# Fitting a minibinder to a basic, polar site on an Rrf2 regulator

Arginine, lysine, histidine and exposed backbone are awkward to cover, because a binder must replace the hydrogen bonds they make with water. This site on an Rrf2 family transcriptional regulator from Bacteroidota presents them all. The structures and binding effects described here are model predictions, not experimental findings.

Target sequence: MAKFFNVSEAASIGIHSMVLIAKSEGILNVTKISEIMGFSRHHVAKVMQKLSKAGVVIGTRGPAGGFVLAMKPIDITLLLIYESIEGKIIDRDCPFDYPVCPFNKCLLDNMANDINKTFKDYMMSRTLDYYLKNGY

The 88-residue starting binder: SLEARGEALVEQHREFLEDNEDEENFEEIAEAHVADFPNFGYVFTDEDEAAARAEGYSEDEIYEAADEVLDAVEEVNKEVIAAIKARQ

Co-folded model of the target and the binder:
Amino acid sequence: MAKFFNVSEAASIGIHSMVLIAKSEGILNVTKISEIMGFSRHHVAKVMQKLSKAGVVIGTRGPAGGFVLAMKPIDITLLLIYESIEGKIIDRDCPFDYPVCPFNKCLLDNMANDINKTFKDYMMSRTLDYYLKNGY
Amino acid sequence: SLEARGEALVEQHREFLEDNEDEENFEEIAEAHVADFPNFGYVFTDEDEAAARAEGYSEDEIYEAADEVLDAVEEVNKEVIAAIKARQ
Repeated sequence: MAKFFNVSEAASIGIHSMVLIAKSEGILNVTKISEIMGFSRHHVAKVMQKLSKAGVVIGTRGPAGGFVLAMKPIDITLLLIYESIEGKIIDRDCPFDYPVCPFNKCLLDNMANDINKTFKDYMMSRTLDYYLKNGY
Repeated sequence: SLEARGEALVEQHREFLEDNEDEENFEEIAEAHVADFPNFGYVFTDEDEAAARAEGYSEDEIYEAADEVLDAVEEVNKEVIAAIKARQ
């Protein structure tokens, strides 16, 4: 799974939903997020549950319920969101899942880990606060 | 099957509403139960989905089946609430 970062539908749902929640003056529920984004309500609900378990959002029950941030926007990075959903990005010796490698040097050198670092650095540099302040 | 699991969930929801339809505060009870059920949208457990994948369902088929359950639950809600309001 995490040999390289994974840009999945789940990660997309998590990142976009968190920005929507941060920007919203009202409480957003799964149905509303699903309507805005065009994703399955079930899939949105599963992603929001992962974010809730990670302590990034709080689900509020009832007819007026939905999700609110559990942390200040400045403390919620895109990396935190991503890793809450996909798991931590871990460097590896081999970026491919081959059982046996016939070579004495990796054909890709350290490229996979360099890509991971670039992704992590970018995702760490972006908080929900950034999106609130920069016209998104 | 995934469809049978979905049908069981809708039936469970209908039974709850029917069991409470004569309560003095039924509309309050029904609205709270509905809000808690559809608000989070978590229809199938991870275990249900794993079983479905073992039976050959794709991720898209699982999501579609779950959304169909949510649609069915909303229709049951509308039916029961309308029936109660008609009695007033």

Each mutant is made from, and compared with, the best binder so far, called the working design. Residues belong to the binder unless identified as the target's.

## Val43 to Gln, Glu49 to Tyr

Would Val43 to Gln with Glu49 to Tyr be expected to raise or lower binding? Lower it, most likely. The backbone of loop residue Val43 and the side chain of Glu49, in helix 3, hydrogen-bond to target His42. Glu49 also forms a salt bridge with target Lys46, which tyrosine cannot do. The mutant has no reliable placement, and either mutation could be responsible.

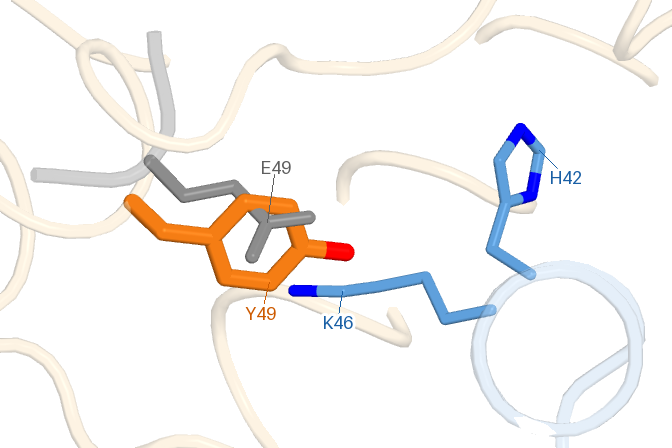
Glu49 to Tyr beside target His42 and Lys46, with the old side chain gray, the new one orange and target residues blue. In every panel, a dashed line is a polar contact in that particular model; the text follows the consensus of the predictions, so the two can differ.

## Phe40 to Gly, Tyr42 to Phe

Do Phe40 to Gly and Tyr42 to Phe undermine the working design? No, the mutant is predicted to keep pace, though it is not adopted. Phe40, in helix 2, lies against target Gly59, Thr60, Arg61 and Phe67, whereas glycine only grazes target Ala45 and Arg61. The loop ring at 42 shifts from target His42 and Lys46 to target Ala45, Lys46 and Gln49, perhaps compensating.

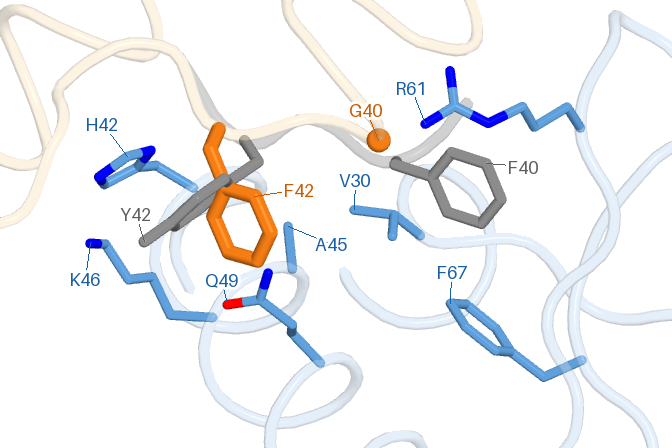
Phe40 to Gly and Tyr42 to Phe, with target residues including His42, Lys46, Arg61 and Phe67.

## Ala66 to Ile

Suppose Ala66 becomes Ile. Is binding predicted to drop? Yes, it is. Ala66, in helix 4, rests against target His42, and with isoleucine the binder finds no convincing fit. A branched side chain probably needs more room than the histidine leaves.

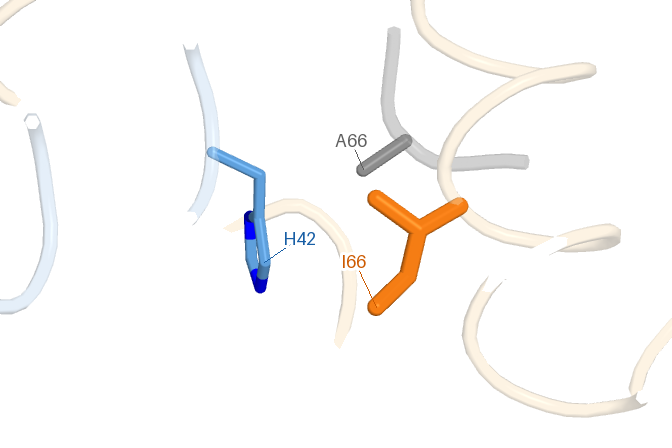
Ala66 to Ile beside target His42.

## Ala35 to Gln, Asp67 to Trp

Should Ala35 to Gln with Asp67 to Trp raise or lower predicted binding? Lower it, most likely. Ala35, in helix 2, touches target Gly62 and Pro63. Asp67, in helix 4, hydrogen-bonds to target Ser40 and the backbone of target Arg41 and His42. Both replacements add bulk, and tryptophan cannot mimic a carboxylate. Either might explain why the complex becomes uncertain.

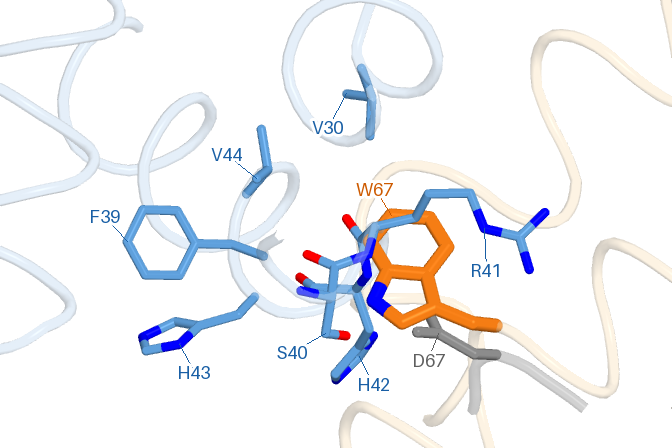
Asp67 to Trp, laid onto the earlier design's pose, near target Ser40, Arg41 and His42.

## Ala35 to Ser

Does Ala35 to Ser undercut the working design? No, it is predicted to build on it. Alanine merely rests against target Gly62 and Pro63, while serine hydrogen-bonds to the backbone of that glycine. A small hydroxyl seems to suit this exposed loop, even though Phe40 loses touch with target Phe67 and Val43 loses its bond to target His42. Ser35 is carried forward.

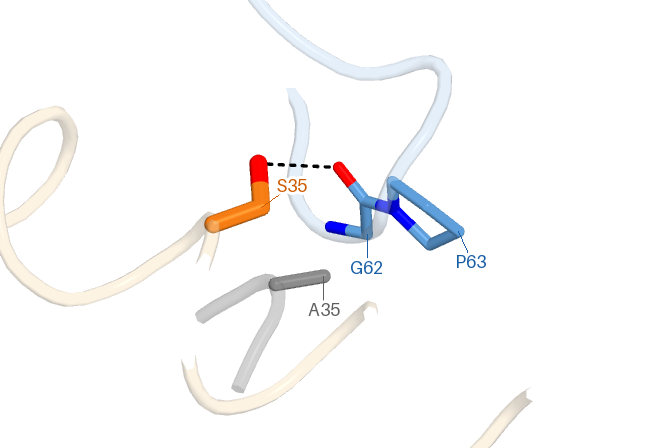
Ala35 to Ser beside target Gly62 and Pro63.

## Tyr42 to Phe, Tyr63 to Asp

With Tyr42 changed to Phe and Tyr63 to Asp, is binding predicted to fall? Yes, it falls. Tyr42 now hydrogen-bonds to target Arg61, and Tyr63, in helix 4, covers target Ser40, His42 and His43, bonding to the last. The mutant has no dependable binding position. Phe42 was tolerated in another setting, so suspicion leans toward the missing ring at 63, without proof.

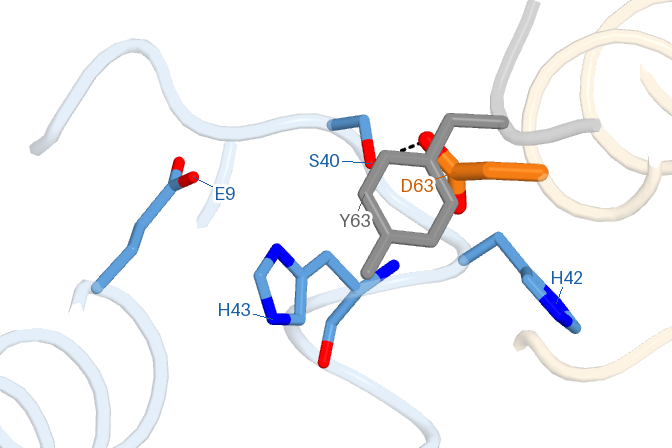
Tyr63 to Asp near target Glu9, Ser40, His42 and His43.

## Asp36 to Gln, Gly41 to Ala

Which way would Asp36 to Gln with Gly41 to Ala be expected to move binding? Down, most likely. Asp36, in helix 2, forms a salt bridge with target Arg61 and a hydrogen bond to the backbone of target Gly62. Neutral glutamine only brushes the arginine. Loop position 41 trades a faint contact with target Gln49 for one with target Ala45, so losing aspartate is the likelier cause.

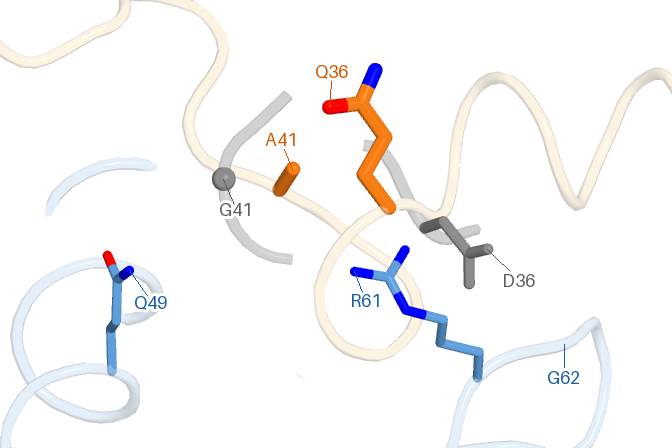
Asp36 to Gln and Gly41 to Ala, with target Gln49, Arg61 and Gly62.

## Val43 to Asp, Asp71 to Gln

Do Val43 to Asp and Asp71 to Gln weaken the working design's hold? Yes, in the prediction they do. Asp43 hydrogen-bonds to target His42, which valine was only skimming. However, Gln71, in helix 4, gives up aspartate's salt bridge with target Arg41. Asp67 pairs with that arginine instead but loses backbone-mediated bonds to target Arg41 and His42. The gains apparently do not cover the losses.

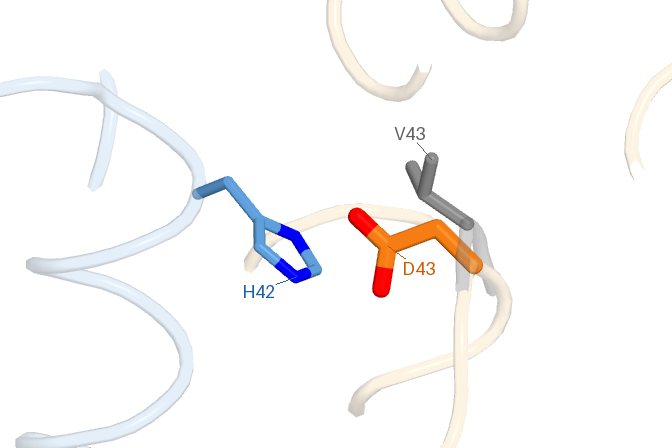
Val43 to Asp beside target His42.

## Asp67 to Tyr

Assume Asp67 becomes Tyr. Is binding predicted to drop? Yes, sharply. The aspartate's hydrogen bonds around target Ser40, Arg41 and His42 give way to an unresolved interface. Backbone amides at the start of a helix, as here, often welcome a compact, negative acceptor. An aromatic ring, like the earlier tryptophan, is probably a poor substitute.

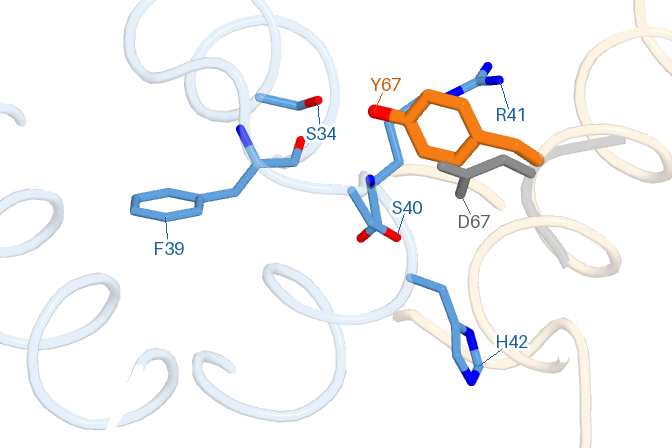
Asp67 to Tyr, laid onto the earlier design's pose, near target Ser40, Arg41 and His42.

## Asp46 to Ser, Asp67 to Asn

Would Asp46 to Ser with Asp67 to Asn be expected to help or hurt binding? Hurt it badly, most likely. Asp46, in helix 3, forms a salt bridge with target Lys46, which serine cannot. Asn67 keeps aspartate's shape but offers the target backbone a donor in place of an acceptor. No trustworthy complex emerges. Charge seems to matter, though the two losses cannot be separated.

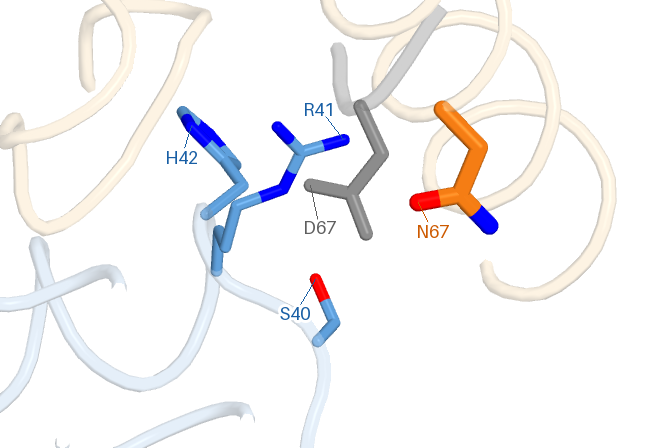
Asp67 to Asn, laid onto the earlier design's pose, with target Ser40, Arg41 and His42.

## Glu49 to Gln, Leu70 to Ala

Do Glu49 to Gln and Leu70 to Ala undermine the working design? Yes, severely, by prediction. Glu49 links target His42 and Lys46, while Leu70, in helix 4, leans on target Arg41. The mutant cannot be placed with confidence. Removing the charge or shrinking the nonpolar cover could each account for that.

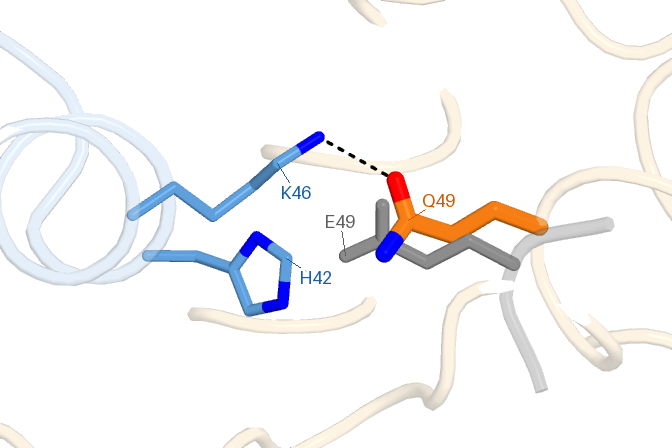
Glu49 to Gln beside target His42 and Lys46.

## Asp36 to Glu, Ala66 to Ile

If Asp36 becomes Glu and Ala66 becomes Ile, is binding predicted to decline? Yes, steeply, with no settled arrangement on the target. Glutamate keeps its charge but may overreach aspartate's partners, target Arg61 and Gly62. Ile66, next to target His42, was already unfavorable alone, so this says little about glutamate itself.

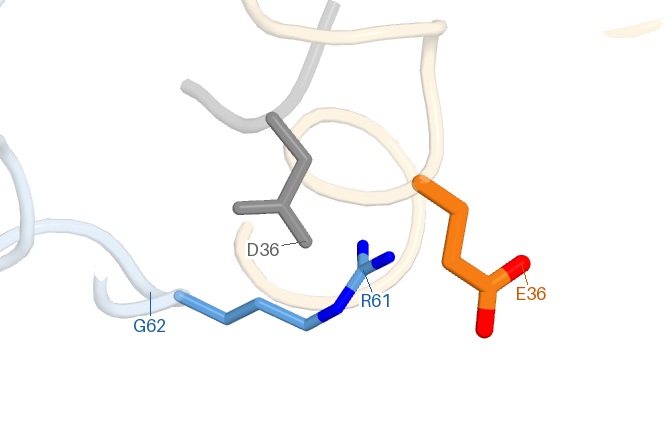
Asp36 to Glu, laid onto the earlier design's pose, with target Arg61 and Gly62.

## Pro38 to Met, Tyr42 to His

Would Pro38 to Met with Tyr42 to His be expected to raise or lower binding? Raise it greatly, most likely. Pro38, in helix 2, sits against target Val30, while methionine only brushes target Val30, Thr31, Arg41 and Ala45. His42 drops tyrosine's bond to target Arg61 and has no lasting partner. Elsewhere, Ser35 now meets target Pro63, and Phe40 regains target Phe67. Replacing a rigid proline may let the helix seat better, but neither mutation is tested alone. Both are kept.

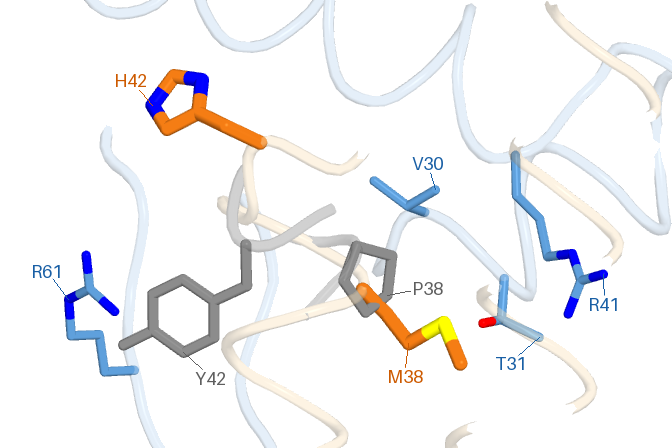
Pro38 to Met and Tyr42 to His, with target Val30, Thr31, Arg41 and Arg61.

## Asn39 to Trp, Leu70 to Phe

Do Asn39 to Trp and Leu70 to Phe erode the working design's fit? Yes, the predicted damage is large. Asn39, in helix 2, hydrogen-bonds to the backbone of target Val30 and nestles against target Val30 and Phe67. Leu70 covers target Arg41. With both rings installed, the binder's position is in doubt, perhaps because one or both crowd the interface.

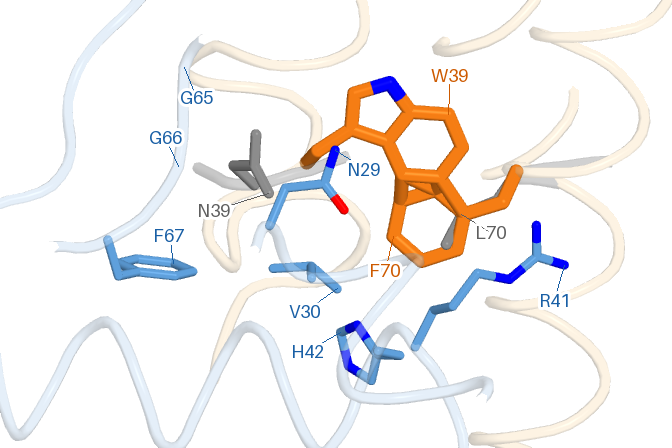
Asn39 to Trp and Leu70 to Phe, with target residues including Val30, Arg41 and Phe67.

## Asp60 to Ser, Val69 to Ile

Suppose Asp60 becomes Ser and Val69 becomes Ile. Is binding predicted to drop? No, it is predicted to rise. Neither of these helix 4 positions touches the target steadily before or after, so contacts do not explain the gain. An effect on the binder's own fold is possible. Both mutations join the working design.

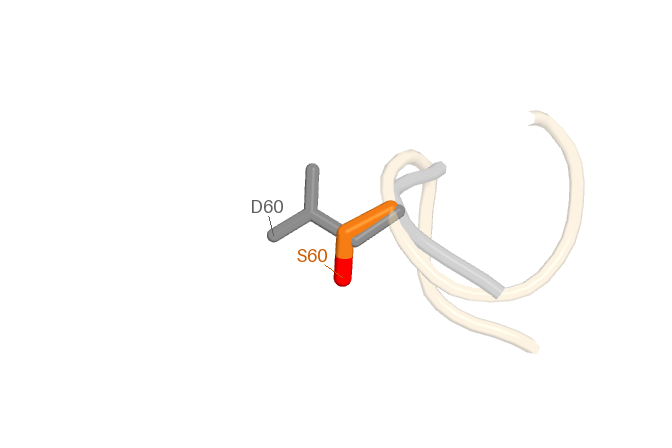
Asp60 to Ser, with no target residue close enough to be drawn.

## Asn39 to Ser

Would Asn39 to Ser be expected to strengthen or weaken binding? Weaken it greatly, most likely. Serine still touches target Phe67 and makes a backbone hydrogen bond to target Gln49, but loses asparagine's hold on target Val30. Ser35 also leaves target Pro63, and the salt bridge from Asp36 to target Arg61 breaks. Given the tryptophan mutant too, asparagine's particular reach seems to position this helix.

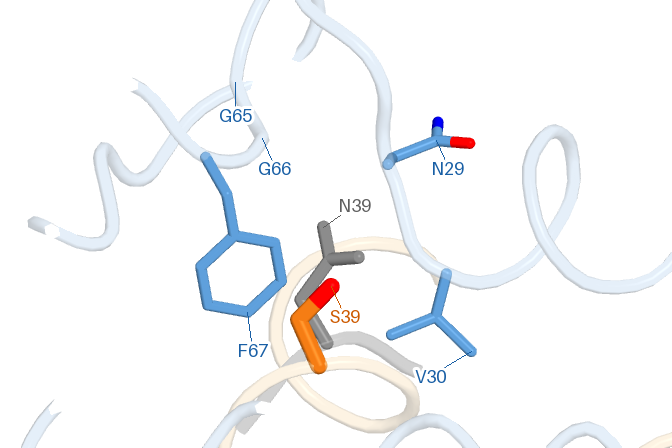
Asn39 to Ser near target Val30 and Phe67.

## What the target wants from a binder

The best design combines Ala35 to Ser, Pro38 to Met, Tyr42 to His, Asp60 to Ser and Val69 to Ile. It is predicted to bind far better than the start, with a confidently modelled interface.

Final sequence: SLEARGEALVEQHREFLEDNEDEENFEEIAEAHVSDFMNFGHVFTDEDEAAARAEGYSESEIYEAADEILDAVEEVNKEVIAAIKARQ

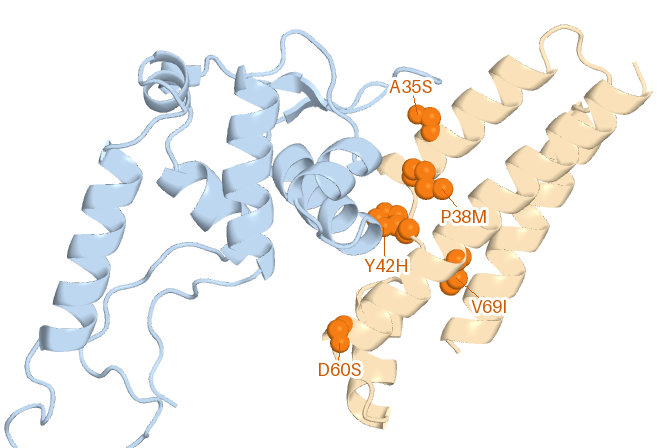
The whole final complex, with the target pale blue, the binder pale orange and side chains that differ from the start as orange spheres.

The predictions favor acids facing the target's basic residues: Asp36 at target Arg61, Asp46 and Glu49 at target Lys46, and Asp71 and Glu74 at target Arg41. Most of this evidence comes from paired mutations, and Glu74 is untested.

They also favor compact polar groups against exposed backbone: Ser35 at target Gly62, Asn39 at target Val30, and Asp67 at target Arg41 and His42. Single mutations support each, along with a small residue at 66. Phe40, Tyr63 and Leu70 supply packing, although Phe40 can be spared when paired with Phe42. Met38 with His42, and Ser60 with Ile69, are favored as pairs despite little or no direct contact.

The predictions argue against neutralizing the interface acids, adding bulk at 66 or 67, and resizing Asn39.